# Replacing residues in a nanobody against a Streptomyces DUF6233 protein

The target was a DUF6233 domain-containing protein from Streptomyces, possibly just one domain of it.

Target: MKTHFVVQQKRTPRSPEPAFIHLSDCTMIEGTPHPIRPDEARAALADPNIEPCRFCRPDTGLGILE

Starting nanobody (VHH): QVQLVESGGGLVQAGDSLRVSCAGSGFFFRLYNMGWFRQAPGKEREFVASIRYDGTIKYADSVRGRFTISRDNAESMMYLQMNSLKPEDTAVYYCAATFWWEADPEDPEEYNYWGQGTQVTVSS

Predicted structure:
């Protein structure tokens, strides 16, 4: 399978932590992730509730400059 | 910033149809559960309909069979088609969104974001 992006929702409704974008092969994924296209992943990272995974760094793969 | 903007409200006669819309911006619409609520003067806000991120739909008993909720993820829009309108449907209709996949769709406290509302008035 080619590397794809997935979104992981927060683990509980009241968690202060954000949801995360991962690469599909990331070992840090928890729960049931939802696949998304690269253009969607780029848009999703602008969402105030979504952050890139710090381990697999999908933001680097999407060409996002900080 | 997250914004939800309702439109399409108006004054209609009993038996008419009306379609209200909700435009979302500032968030990744496709992953949010969306809902319609309404509030009539002197009453508490009540659940009307919901559509989850995965397309699962729920209706309040009072509107089932008359109202149809839908979403267009490509355009970041949610719709409520209201048929066979009754005077008791008169209310301000609110669009709401939550990133919480497991949220109770009928509980307004579970929704993170709200629009300003659009007035629907049904005269007899």
């Amino acid at each position: 399978m080619k590397t794809h992006f997935v979104v992981q929702q927060k683990r509980t409704p009241r968690s202060p932590e954000p949801a995360f974008i991962h690469l599909s092969d990331c070992t840090m994924i928890e729960g049931t992730p939802h696949p998304i296209r690269p253009d969607e992943a780029r848009a999703a990272l602008a969402d105030p509730n979504i952050e890139p995974c710090r381990f697999c760094r999908p933001d680097t793969g999407l060409g996002i400059l900080e | 910033q997250v914004q939800l903007v309702e439109s399409g409200g108006g004054l209609v006669q009993a038996g008419d149809s009306l379609r209200v819309s909700c435009a979302g911006s500032g968030f990744f619409f496709r992953l949010y559960n969306m809902g319609w609520f309404r509030q009539a003067p002197g009453k508490e806000r009540e659940f009307v309909a919901s559509i989850r991120y995965d397309g699962t739909i729920k209706y309040a008993d009072s509107v089932r069979g008359r109202f149809t909720i839908s979403r267009d993820n490509a355009e970041s829009m949610m719709y409520l088609q209201m048929n066979s309108l009754k005077p008791e449907d008169t209310a301000v209709y609110y669009c709401a969104a939550t990133f919480w996949w497991e949220a109770d769709p009928e509980d307004p406290e579970e929704y993170n974001y709200w629009g300003q509302g659009t007035q629907v008035t049904v005269s007899s």

Numbering runs sequentially along each chain and follows no antibody scheme. All structures and binding effects here were computed, and would need confirming by experiment.

At the start, the binder's CDR1 lay against a target helix bearing E40 and A44, and against the following loop at D47 and N49. CDR3 covered target strand residues A19 and I50 and reached a second target loop at Q9 and P13. Each variant was built on the running best, initially this starting design.

## F27->Y and R30->Y

In CDR1, F27 only grazed target D47. Binder R30 formed a salt bridge with target E40 and hydrogen bonds to target H34 and the P35 backbone.

This pair vs. the running best: weaker predicted binding. The variant could not be placed reliably on the target, so its contacts were unknown. Tyrosine cannot make arginine's salt bridge, which may have mattered, but either replacement could have been responsible.

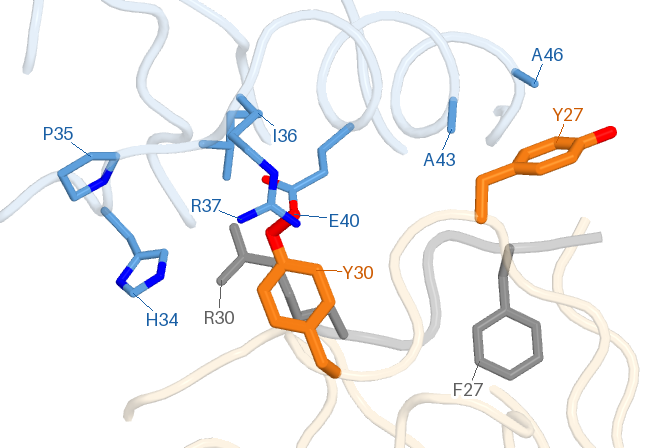
R30->Y and F27->Y near target H34, P35 and E40, with old side chains gray, new ones orange and target residues blue. Here and below, any dashes link polar atoms that lie close in one sampled model; the discussion ignores those that don't recur across predictions.

## F27->I and R30->H

The same binder positions took isoleucine beside target D47 and histidine in place of the arginine paired with target E40.

The prediction was that these replacements may render the binder less potent than the running best. No dependable pose emerged. Histidine is shorter than arginine and mostly neutral, so a lost charge pair could explain both variants, though both also removed binder F27.

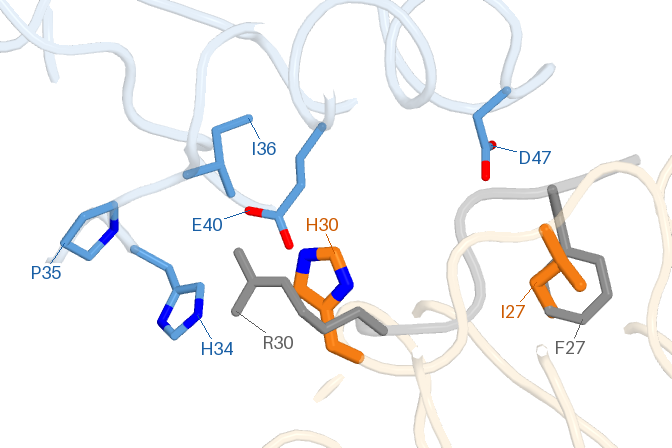
R30->H and F27->I laid onto the earlier design's pose, near target H34, E40 and D47.

## G26->V and F27->Y

These CDR1 neighbors sat at the rim of the site, G26 brushing target P48 and F27 brushing target D47.

With the binder modified through this pair, its predicted affinity fell. The binding geometry was uncertain, and such faint original contacts did not explain the loss. Valine may have restricted a backbone shape that glycine allowed.

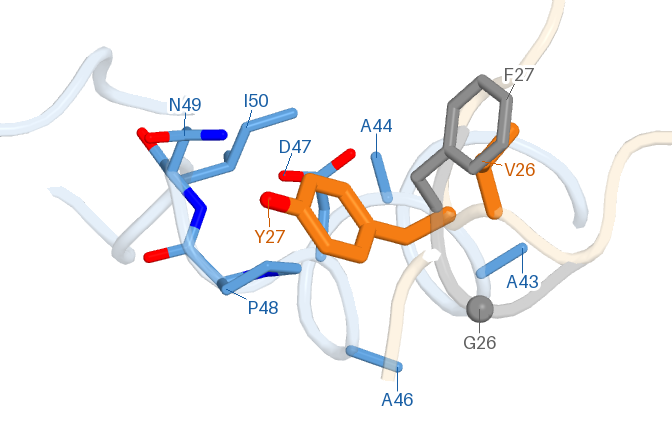
F27->Y and G26->V laid onto the earlier design's pose, near target D47 and P48.

## Y32->V

Y32 in CDR1 hydrogen-bonded to target D47 and N49, and also rested against that aspartate.

As a result of Y32->V, computed affinity decreased. There was no trustworthy pose to inspect, but this single replacement tied the loss to position 32. Valine has neither tyrosine's reach nor its hydroxyl, so it probably could not engage those polar partners.

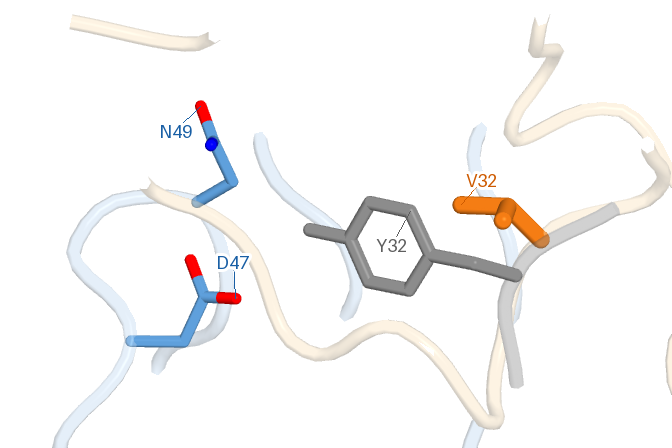
Y32->V beside target D47 and N49.

## W100->F

W100 in CDR3, which leaned on target P13, was given a smaller aromatic ring.

W100->F vs. the running best: about equivalent in predicted binding, and not carried forward. Phenylalanine lay along target R11, T12 and P13. Binder F28 gained contact with target A43, and binder W101 with target V7. Meanwhile, binder V2 left target P48 and binder R30 lost its bond to the target P35 backbone. These changes may have roughly cancelled.

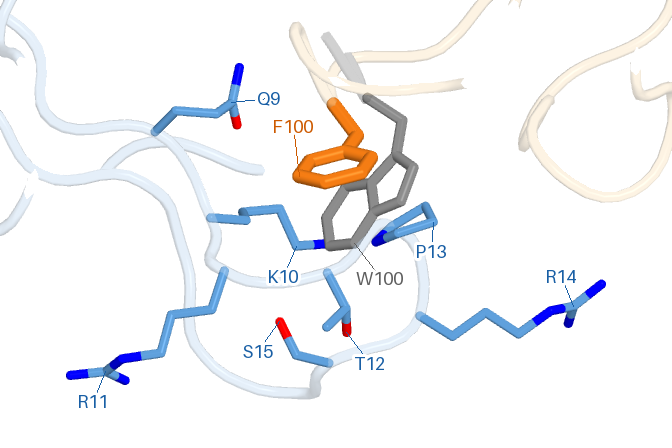
W100->F along the target loop from Q9 to S15.

## D54->E and F99->L

D54 in CDR2 had no consistent target contact. F99 in CDR3 made a backbone hydrogen bond to target Q9 and nestled against target Q9, A19, N49 and I50.

Modelling indicated that this pair may render the binder more potent, and it became the running best. Binder E54 still had no steady partner, while L99 kept the backbone bond and the packing with target A19 and N49. Binder F28 gained target A43, and binder R30 lost its bond to target P35. Leucine may have fitted this patch more easily, but the contacts offered no clear explanation, and neither replacement was tested alone.

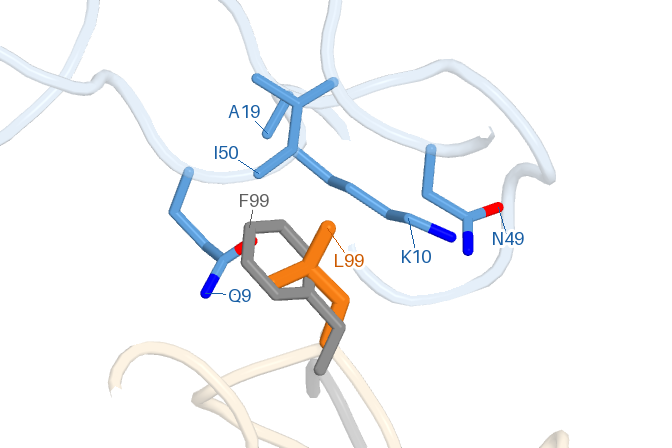
F99->L among target Q9, A19, N49 and I50.

## Y32->F and Y53->G

Binder Y32 hydrogen-bonded to target D47 and N49. In CDR2, Y53 both touched and hydrogen-bonded to target H34.

Through these replacements, the binder's predicted affinity fell sharply, and no reliable pose was found. Phenylalanine kept the ring at 32 without the hydroxyl, while glycine removed the side chain at 53. Losing polar contacts in two places was a plausible cause, with the share of each unknown.

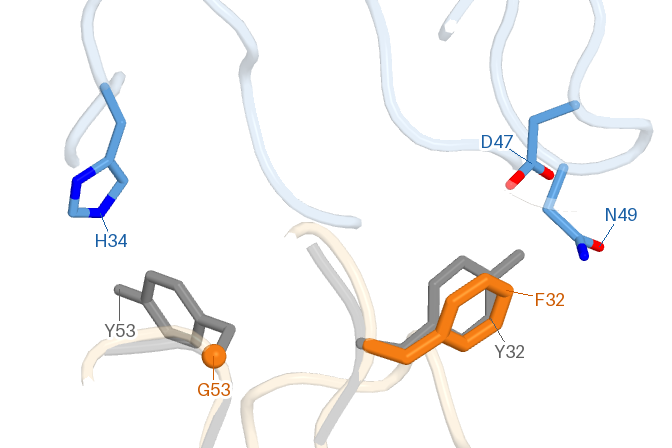
Y32->F and Y53->G laid onto the earlier design's pose, near target H34, D47 and N49.

## F28->I and L99->G

Binder F28 covered target helix residues E40, A43 and A44, and its backbone bonded to target D47. Binder L99 sat against target A19 and N49.

As a result of the pair, expected affinity decreased greatly. The variant's placement was unresolved. Small alanines leave a helix face open to a broad ring, which isoleucine probably covered poorly. Glycine may also have left a gap and loosened CDR3.

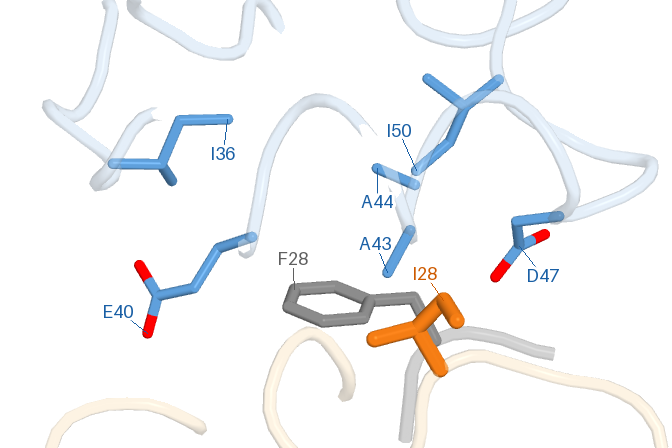
F28->I beside target E40, A43 and A44.

## Y32->V and E110->R

Valine again replaced the binder tyrosine that bonded to target D47 and N49. In CDR3, E110 had formed a salt bridge with target R14.

This pair vs. the running best: far weaker predicted binding, with no credible pose. Y32->V had already been unfavorable alone, and putting a positive charge near target R14 could have added repulsion. The earlier test used a different parent, so the cost of the charge reversal remained uncertain.

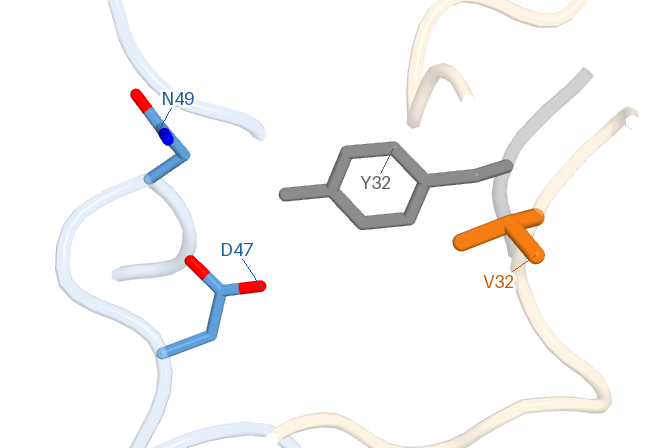
Y32->V with target D47 and N49.

## F28->Y and E102->D

Binder F28, lying across target E40, A43 and A44, gained a hydroxyl. E102 in CDR3, which only skimmed target P13, was shortened by one carbon.

The calculations suggested that these replacements may render the binder more potent than the running best, and both were carried forward. Binder Y28 packed against target A43, A44 and D47 and kept its backbone bond. Binder D102 hydrogen-bonded to target Q9 through both backbone and side chain.

Elsewhere, binder L99 gained a backbone-to-backbone bond with target K10, and binder N112 touched target P13 and bonded to its backbone. The shorter acid may have helped seat CDR3 along this loop, although the gain belonged to the pair.

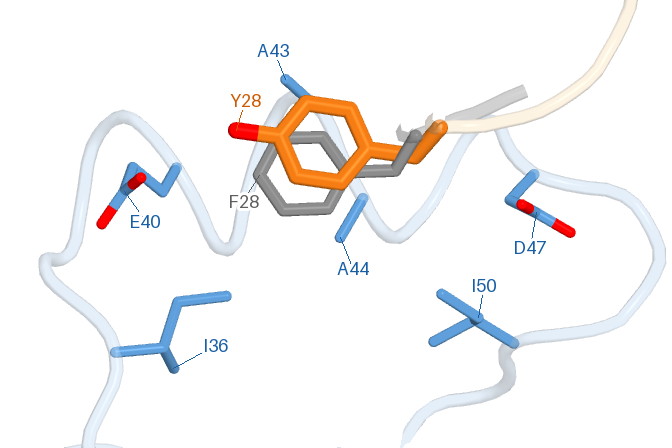
F28->Y beside target E40, A43, A44 and D47.

## L99->M and D102->T

Binder L99 now paired with the target K10 backbone and touched target K10, A19, N49 and I50. Binder D102 held target Q9.

Once the binder was modified this way, its computed affinity fell steeply. No pose was firm enough to read contacts from. Methionine is more flexible than leucine, and threonine lacks aspartate's carboxylate, so either could have disturbed the fit of CDR3.

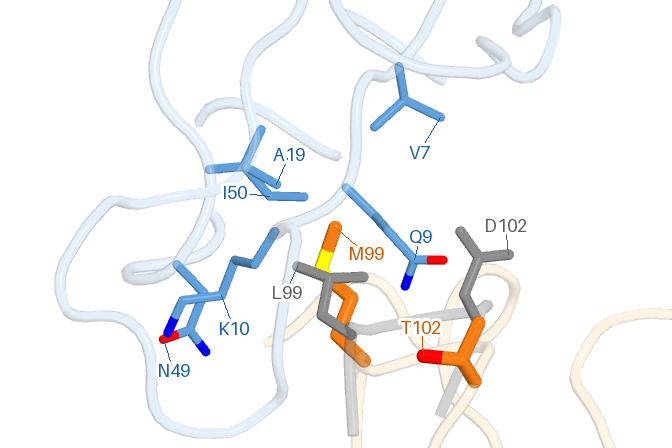
L99->M and D102->T near target Q9, K10, A19 and I50.

## W100->F and Y113->Q

Binder W100 by now lay along target Q9 through P13 and hydrogen-bonded to the target R11 backbone. Y113, also in CDR3, hydrogen-bonded to target N49.

As a result of these replacements, predicted affinity increased, making this the running best. Binder F100 covered target K10 through P13, while Q113 hardly reached target N49. Binder Y28 gained a hydrogen bond to target E40, and binder N112 lost its packing against target P13.

W100->F alone had been about neutral earlier, so the benefit may have come from Y113->Q, the combination, or the changed surroundings of the ring.

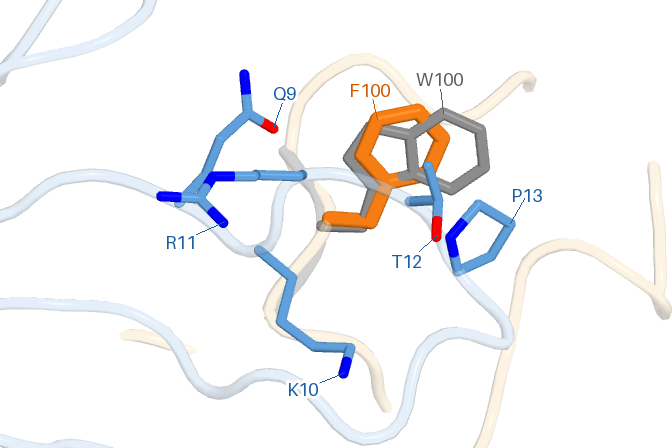
W100->F along target Q9 through P13.

## Y32->R and W101->H

Binder Y32 still bonded to target D47 and N49. W101 in CDR3 spanned target V7, Q9 and H34, with a backbone hydrogen bond to that glutamine.

This pair vs. the running best: much weaker computed binding, and no settled placement. Although arginine complements an aspartate in charge, it may not have reproduced tyrosine's geometry. Histidine also offered much less nonpolar surface than tryptophan, so both were suspects.

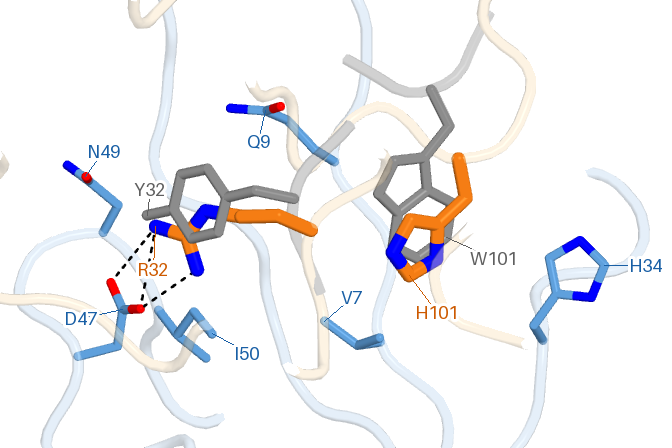
W101->H and Y32->R near target V7, Q9, H34, D47 and N49.

## Y28->F and L31->F

Binder Y28 covered the target helix and hydrogen-bonded to target E40. Its CDR1 neighbor L31 touched target V7.

By prediction, the pair may render the binder far less potent than the running best. Binder F28 kept its packing but lost the E40 bond, while F31 reached target V7, I36 and A44. Binder Y53 lost target H34, and target K10 lost both its backbone bond with binder L99 and its packing with binder F100. The bulkier residue at 31 may have gained local contact by nudging the other loops away.

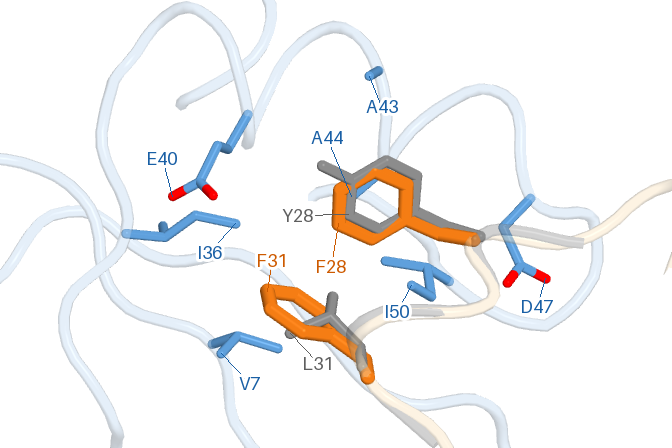
Y28->F and L31->F near target V7, I36, E40 and A44.

## Y28->F

This variant removed only the hydroxyl of binder Y28, the hydrogen-bond partner of target E40.

Through this one replacement, the binder's modelled affinity fell. The ring still touched target E40, A43, A44 and D47, and the backbone bond survived, pointing to the missing hydroxyl bond as the cause. The loss was smaller than in the previous variant, suggesting that L31->F had done additional harm there.

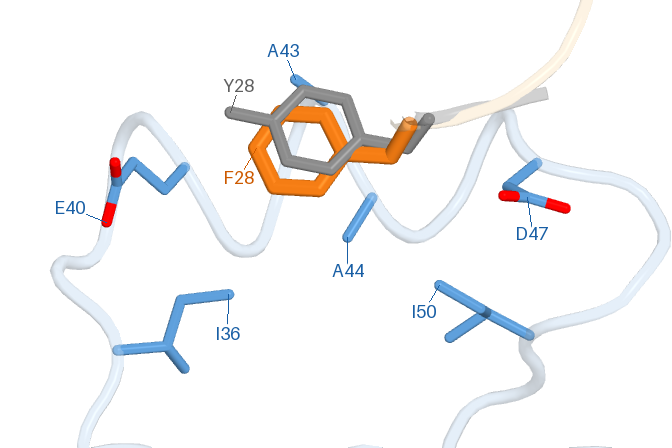
Y28->F beside target E40, A43, A44 and D47.

## F27->H and Y32->S

Binder F27 made only glancing contact with target D47, whereas binder Y32 pressed against it and bonded to both it and target N49.

As a result of the pair, predicted affinity decreased markedly, and the pose was left in doubt. Serine kept a hydroxyl but probably held it too close to the backbone to substitute for tyrosine. That fitted the other losses involving position 32, though F27->H could have contributed.

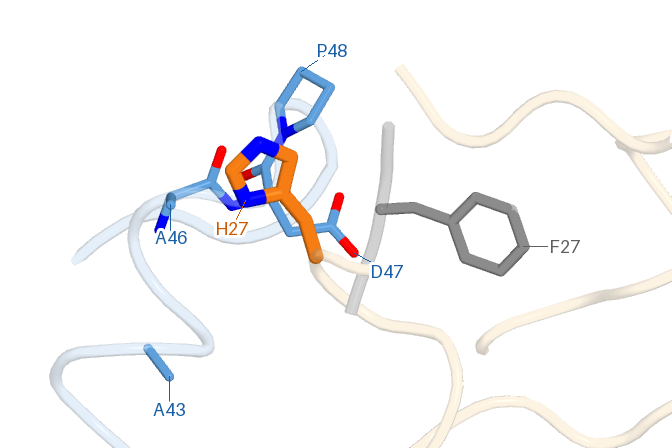
F27->H laid onto the earlier design's pose, near target A46, D47 and P48.

## F100->Q

Binder F100, lying along target K10, R11, T12 and P13, was exchanged for a flexible polar residue.

F100->Q vs. the running best: far weaker expected binding. Glutamine touched only target T12 and P13. Binder L31 also lost target V7, and binder L99 lost its backbone bond to target K10. Since both tryptophan and phenylalanine had served here, an aromatic face probably helped hold the loops together.

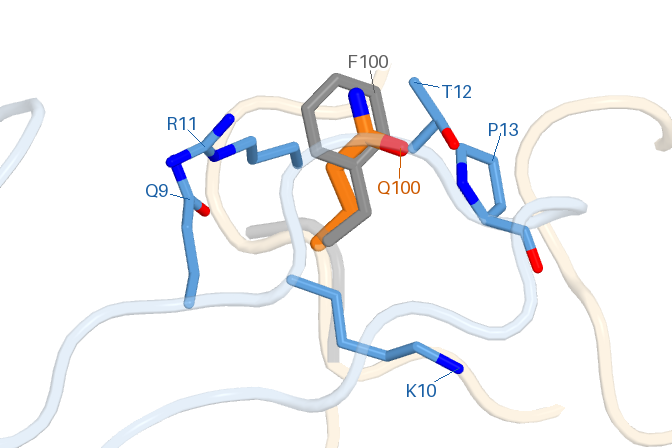
F100->Q along target Q9 through P13.

## Y28->W and Y53->F

Binder Y28 bonded to target E40 while covering the helix, and binder Y53 rested on target H34.

The estimate was that this pair may render the binder less potent than the running best. Binder W28 retained target A43, A44 and D47 but lost both packing and hydrogen bonding with target E40. Binder F53 still touched target H34. The lost E40 bond was a likely contributor, as with Y28->F, though Y53->F was never tested separately.

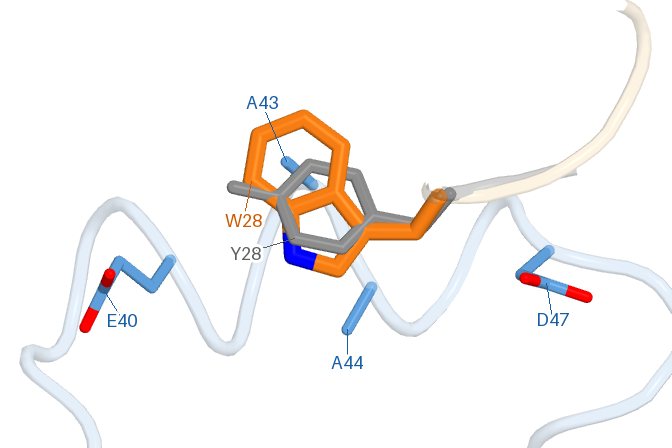
Y28->W beside target E40, A43, A44 and D47.

## N112->D

N112 in CDR3 had only marginal contact with target K10 and P13. Aspartate kept its size and added a negative charge.

With the binder modified through N112->D, its predicted affinity rose, and the replacement was kept. Binder D112 formed a salt bridge with target K10. The lysine was already close, so matching its charge probably added attraction with little rearrangement.

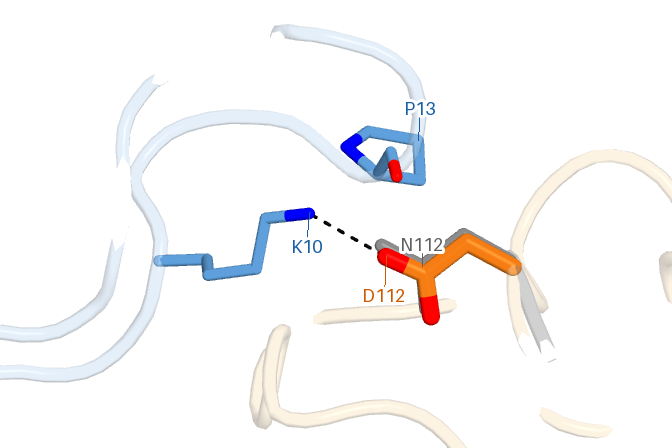
N112->D beside target K10 and P13.

## The overall best and what the target favored

The overall best carried F28->Y, D54->E, F99->L, W100->F, E102->D, N112->D and Y113->Q. It was predicted to bind far better than the start, with a confidently modelled interface.

Final nanobody: QVQLVESGGGLVQAGDSLRVSCAGSGFYFRLYNMGWFRQAPGKEREFVASIRYEGTIKYADSVRGRFTISRDNAESMMYLQMNSLKPEDTAVYYCAATLFWDADPEDPEEYDQWGQGTQVTVSS

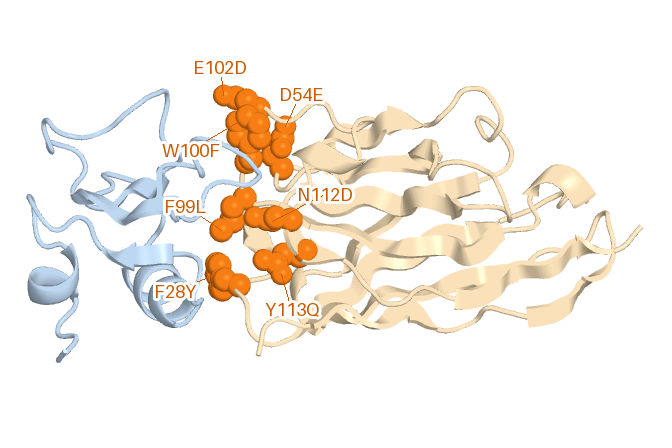
The whole final complex, with the target pale blue, the binder pale orange and side chains that differ from the start as orange spheres.

In CDR1, the predictions favored tyrosine at 28, with its ring over target A43 and A44 and its hydroxyl at target E40. They also favored tyrosine at 32 for target D47 and N49, as every variant replacing it fared worse. Binder R30 supplied a positive charge for target E40, binder L31 a modest hydrophobic group for target V7, and Y53 in CDR2 a ring for target H34, though these were only changed in pairs.

In CDR3, the favored arrangement had leucine at 99 against target A19, N49 and I50, with its backbone bonded to target K10. It placed an aromatic ring at 100 along target K10 through P13, and tryptophan at 101 across target V7, Q9 and H34. Short acids completed it, at 102 for target Q9 and at 112 for target K10. Single replacements directly supported the choices at 100 and 112.

The predictions argued against removing the hydroxyl at binder position 28, adding bulk at 31, shrinking 32 or trading the ring at 100 for a flexible polar chain. With less certainty, they also disfavored glycine at 53 or 99, a positive charge at 110, and changes at 26 and 27, despite how little those two touched the target.